# Edits to a minibinder against a PPM-type phosphatase

Our target is a PPM-type phosphatase domain-containing protein from Actinomycetes.

Target sequence: MQRALLYDQRTPPSTVLAHLDQALEAITDQHVTTACLARIEPAQQGTWTLRWSTAGHPPPLLLTPDHQARYLHADPDLPLGVDVTQPRNDHTHTMPAGATVIFYTDGLIEHPKHPVETGLERLAALVTEHAALPLHDFVDALADHHPSNGHDDIAILALRTPRT

Starting minibinder, 81 residues: QELLIDGPMIQIGPRTRIVEADDPRADERTLTAISPDGEIIRLRRERLPSGRWRVHALVEAPGATLEIEIAINNEEAARRI

Predicted structure:
């Protein structure tokens, strides 16, 4: 079921997630849900600022202009549907020129037989391996190397800033 | 531009104004939109032979651009973009 929430662009991602959490609490068949909400905003001097909040979801993955992959680590907030009283946090990162940020559904990294850390390491390695590709080919490569189990929905979003 | 990722769902911010679009039901779709901040978004969505969906977007602001690429295997989620 599609959720349509109308928010001012100035509403922080953490506030949006808190409102979603409260809306989920009002539903009698409430489910635990992970989420990542991100906003990309123009910054001064032609750069971009990434602002995001996670609810039980692993962090975005940054591919630096020199082709090093690192997670934009932040302590994750609780999933939606667990505790609406917990505060939610916003995080920011100013994008370097020529950088790529990857957002992904948690199905890309979860495996019943492995800790989530193994999936995170595998994704970072794939990103590094394909770092030199144009964005279209880069995302195709990530999607093609995803282990299929036939039950996971896959969504990958990559966002790339131009080289100066 | 805002992105909400909730399970298999990805959404471009709800306050973005569409100023030019073709048929949203087609397997191939193009659109142009303007964000509340005046950013221009040019987007193309297509279905690949594999059944996977691809979305490519350029976002333009004064003196700044960025490129976005999305891969989605879920048809319902893809058609919402």
């Amino acid at each position: 079921m599609q959720r349509a929430l109308l928010y001012d662009q100035r509403t922080p991602p953490s506030t949006v997630l808190a409102h979603l959490d409260q809306a989920l609490e009002a539903i009698t068949d409430q489910h635990v849900t992970t989420a990542c909400l991100a906003r990309i905003e123009p910054a001064q001097q032609g750069t971009w600022t990434l602002r995001w909040s996670t609810a039980g979801h692993p962090p975005p993955l940054l591919l630096t202009p020199d082709h090093q992959a690192r997670y934009l680590h932040a302590d994750p907030d609780l999933p939606l549907g667990v505790d609406v009283t917990q505060p939610r946090n916003d995080h920011t990162h100013t994008m370097p020129a020529g950088a790529t940020v990857i957002f992904y559904t948690d199905g890309l990294i979860e495996h019943p037989k492995h800790p989530v850390e193994t999936g995170l390491e595998r994704l970072a390695a794939l990103v590094t391996e394909h770092a030199a590709l144009p964005l279209h080919d880069f995302v195709d490569a990530l999607a093609d190397h995803h282990p299929s189990n036939g039950h996971d929905d896959i969504a990958i979003l990559a966002l790339r800033t131009p080289r100066t | 531009q805002e992105l909400l990722i909730d399970g298999p769902m990805i959404q471009i911010g709800p306050r973005t104004r569409i100023v030019e679009a073709d048929d949203p039901r087609a397997d191939e779709r193009t659109l142009t939109a303007i964000s509340p901040d005046g950013e221009i978004i040019r987007l193309r969505r297509e279905r690949l032979p594999s059944g996977r969906w691809r979305v490519h977007a350029l976002v333009e602001a004064p003196g700044a651009t960025l490129e976005i690429e999305i891969a989605i295997n879920n048809e319902e989620a893809a058609r919402r973009i």

Every structure and every effect on binding here is a computed prediction, not a measurement.

## D6I

We begin in the binder's first strand, where D6I replaces aspartate with isoleucine. This is predicted to be helpful, and the mutant becomes our working design. Asp6 only grazes the target's Arg3, Thr33, Thr34 and Ala35, and Ile6 grazes the last three. Elsewhere, binder Glu2 gains packing and a hydrogen bond with target Tyr7. Isoleucine may suit the strand better, but the local contacts offer little explanation.

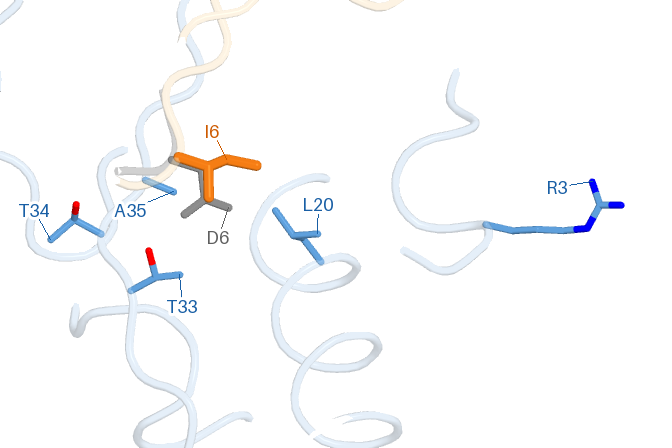
D6I near target Arg3, Leu20, Thr33, Thr34 and Ala35, with the old side chain gray, the new one orange and target residues blue. The close-ups each come from a single predicted structure, whose polar contacts are dashed; the description keeps to bonds found in a majority of the models.

## I10T

In the second strand, I10T introduces a smaller, polar side chain. It is predicted to be harmful. Binder Ile10 rests against target Ala155 and Leu157, whereas threonine finds no lasting contact, and the binder shifts. That nonpolar patch probably needs a hydrophobic partner, so we keep isoleucine.

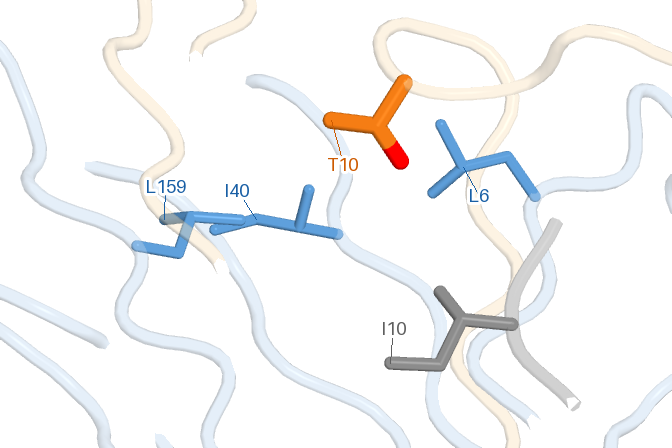
I10T, with the old binder overlaid on the new pose, and target Leu6, Ile40 and Leu159.

## I5V

Back in the first strand, I5V removes a single carbon, and the prediction is that it does harm. Valine, like isoleucine, forms a backbone hydrogen bond with target Cys36 and touches target Phe103. Other contacts come and go without clearly explaining the result. Perhaps valine fills the space less completely. Ile5 stays.

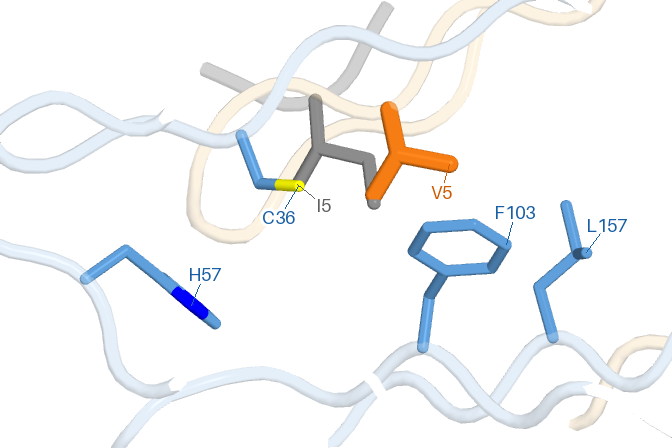
I5V among target Cys36, His57, Phe103 and Leu157.

## A71L

Now to the seventh strand, where A71L enlarges a small side chain. This is predicted to be harmful. The backbone bond to target Ile156 survives, and leucine reaches target Val139, but the binder moves and its contacts rearrange. The extra bulk may be hard to accommodate beside the target's helix, and we keep alanine.

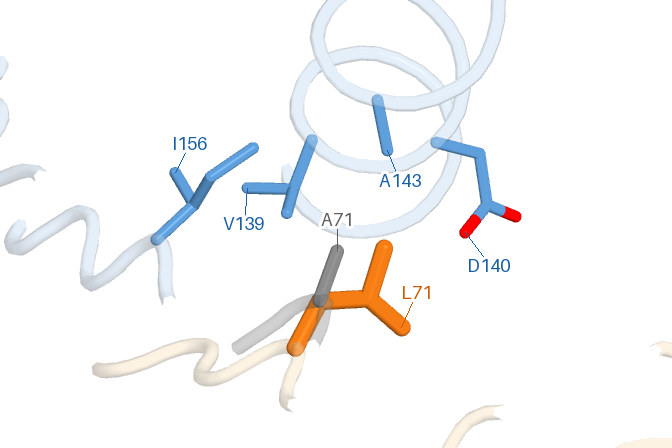
A71L beside target Val139, Asp140, Ala143 and Ile156.

## L3Q and R54T

This mutant combines L3Q in the first strand with R54T in the sixth. The pair is predicted to be harmful, and neither is kept. Binder position 3 loses its backbone bond to target Ala38 and its hydrophobic contact with target Phe103 and Leu157. Position 54 loses its salt bridge to target Asp140. The binder slides, so that its Gly7 now pairs with target Ala38. Either edit could be responsible.

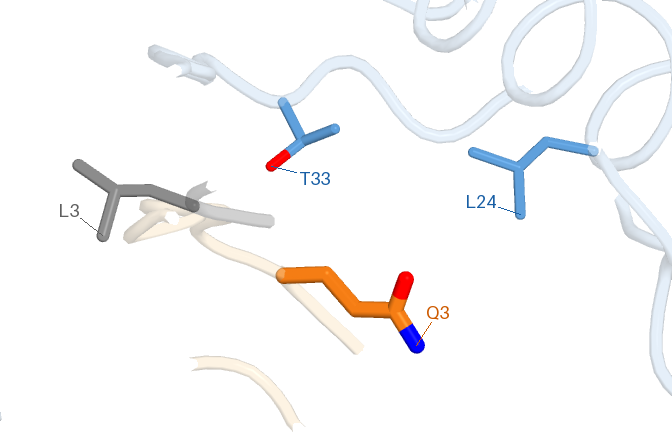
L3Q, with the old binder overlaid on the new pose, and target Leu24 and Thr33.

## N73I

In the loop after the seventh strand, we have N73I, which is predicted to do harm. Binder Asn73 hydrogen-bonds to the backbone of target Asp152 and Ile154. Isoleucine keeps the main-chain pairing with Ile154 and touches target His146, but its side chain cannot form hydrogen bonds, and the binder repositions. The amide seems to matter, so Asn73 remains.

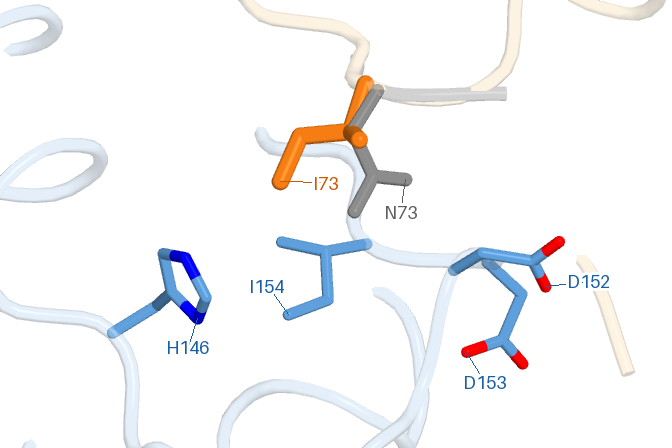
N73I with target His146, Asp152, Asp153 and Ile154.

## I68W and A71I

Here I68W and A71I both add bulk to the seventh strand. Together they are predicted to be harmful, and we drop them. Tryptophan retains contact with target Leu159 but loses Leu157. Binder Ile71 adds packing against target Val139 and Ala143, while binder Arg52 loses its salt bridge to target Asp140. Crowding at position 71 would agree with A71L, though we cannot separate the two edits.

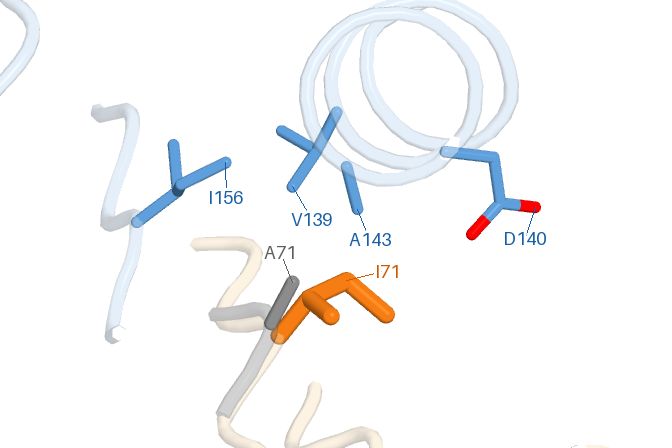
A71I beside target Val139, Asp140, Ala143 and Ile156.

## N74E

N74E puts a negative charge in the loop after the seventh strand, and it is predicted to be harmful. Binder Asn74 hydrogen-bonds to target Asp153, but glutamate only brushes that residue. Trading a hydrogen-bond donor for a like charge is a plausible cause. We keep asparagine.

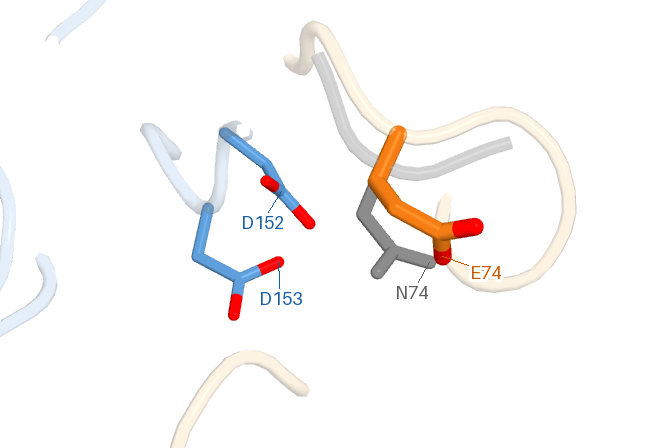
N74E near target Asp152 and Asp153.

## E67Q

E67Q removes a charge from the seventh strand. The edit is predicted to be harmless, with no real gain. Both residues lie against target Leu135 and pair with the backbone of target Arg160, and neither interaction should require a charge. The working design retains Glu67.

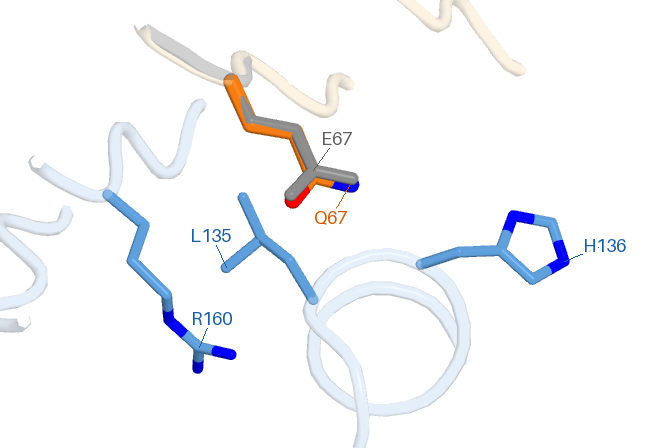
E67Q with target Leu135, His136 and Arg160.

## I10N and I72V

Now we pair I10N in the second strand with I72V in the seventh. This mutant is predicted to be very harmful, and we set it aside. Binder Asn10 gives up the packing against target Ala155 and Leu157, binder Val72 hardly reaches Ala155, and the binder changes position. Polarity at position 10 again looks costly, although the shorter side chain at 72 may contribute.

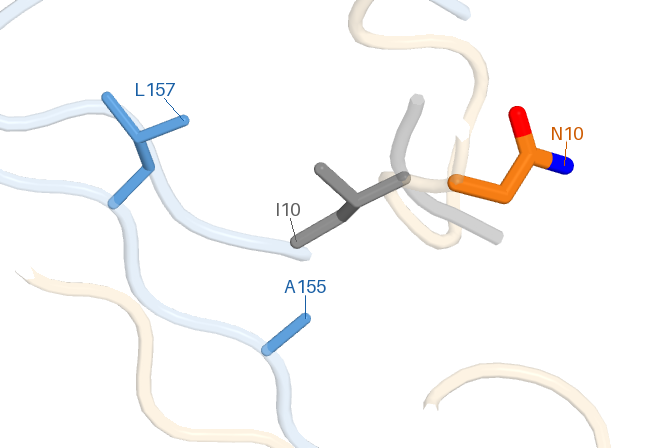
I10N with target Ala155 and Leu157.

## Q1L and S50D

Q1L changes the start of the first strand, and S50D changes a loop. The combination is predicted to be very helpful, and both edits join D6I in the working design. Binder Leu1 keeps glutamine's backbone bond to target Ile40, and binder Leu3 now packs against Ile40 too. Position 50 has no persistent target contact before or after. Better hydrophobic cover around Ile40 is one possibility, but the contacts hardly explain so large a gain, and we cannot credit either edit alone.

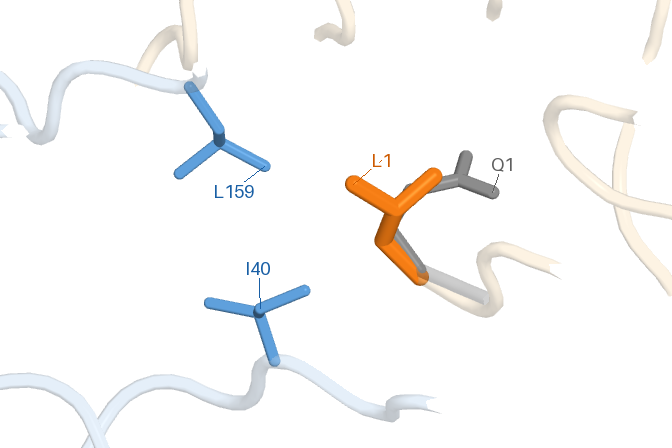
Q1L near target Ile40 and Leu159.

## L66F

L66F brings an aromatic ring into the seventh strand and is predicted to be harmless. Binder Leu66 touches target Trp48 and Thr161, and phenylalanine adds Ile40 and Pro162. Meanwhile, binder Leu1 gains packing with target Ile40 as Leu3 loses it. Notice that a wider footprint brings no clear benefit. We stay with leucine.

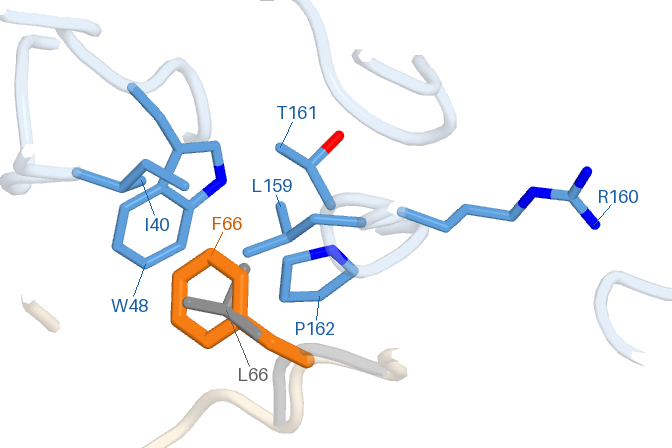
L66F among target Ile40, Trp48, Leu159, Arg160, Thr161 and Pro162.

## I68V

Two residues along, I68V trims the side chain, with a neutral predicted effect. Valine still reaches target Leu157 and Leu159, so a smaller hydrophobic residue seems sufficient. Recall that the same swap is unfavorable at binder position 5. Ile68 stays in the working design.

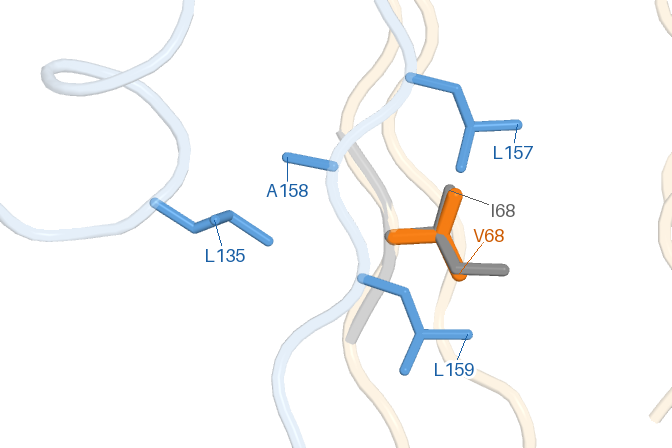
I68V with target Leu135, Leu157, Ala158 and Leu159.

## R52V

In the sixth strand, R52V replaces a long, charged side chain with a short, nonpolar one. It is predicted to be harmless. The packing against target Ala143 and the salt bridge to target Asp144 disappear, but binder Arg54 gains contacts with target Val139 and the backbone of His136. Those may compensate, or the bridge may contribute little. We do not carry the edit forward.

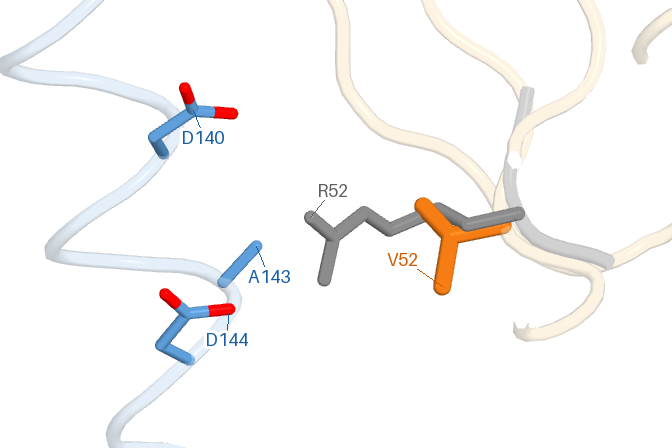
R52V near target Asp140, Ala143 and Asp144.

## E2D and E69I

E2D in the first strand comes with E69I in the seventh. The pair is predicted to be harmless, leaving the working design as it is. Binder Asp2 preserves the salt bridge to target Arg39 but loses contact with target Tyr7. Binder Ile69 gives up a hydrogen bond to target His136, yet still packs against Leu135, His136 and Val139 and pairs with Ala158. The lost hydrogen bonds appear dispensable, at least in this combination.

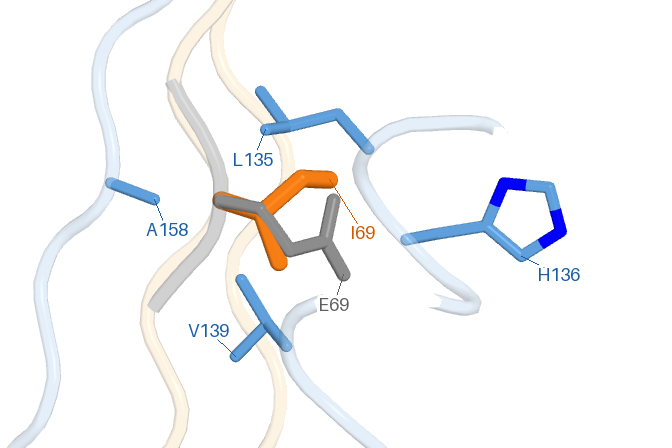
E69I with target Leu135, His136, Val139 and Ala158.

## Q1L, D6I and S50D together

The best design overall carries Q1L, D6I and S50D. It is predicted to bind far better than the start, and its interface is modelled with confidence.

Final sequence: LELLIIGPMIQIGPRTRIVEADDPRADERTLTAISPDGEIIRLRRERLPDGRWRVHALVEAPGATLEIEIAINNEEAARRI

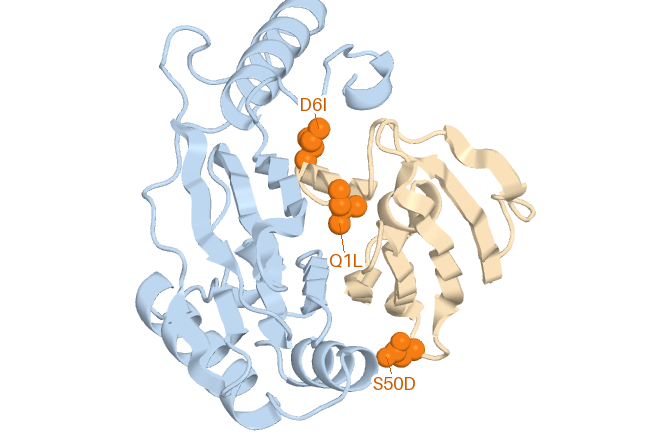
The final complex, with the target pale blue, the binder pale orange and side chains that differ from the start as orange spheres.

So what does this target want? The predictions favor a binder that pairs backbone to backbone along two strands. Binder residues 1, 3 and 5 meet target Ile40, Ala38 and Cys36, while binder residues 67, 69, 71 and the adjoining 73 meet target Arg160, Ala158, Ile156 and Ile154.

They also favor hydrophobic side chains over target Phe103, Ala155 and Leu157. The clearest cases are isoleucine at binder positions 5 and 10, with Leu3 and Ile72 supported only by paired edits. Isoleucine is preferred to aspartate at 6, and Leu1 and Asp50 are favored as a pair. By the target's acidic loop, Asp152 and Asp153, the preference turns polar, with asparagine at binder positions 73 and 74. There is more freedom at binder positions 2, 52 and 66 through 69, for the substitutions that come out neutral.

What the predictions advise us to avoid in the binder is a polar residue at 10, a shorter one at 5, extra bulk at 71, a nonpolar side chain at 73 and a negative charge at 74.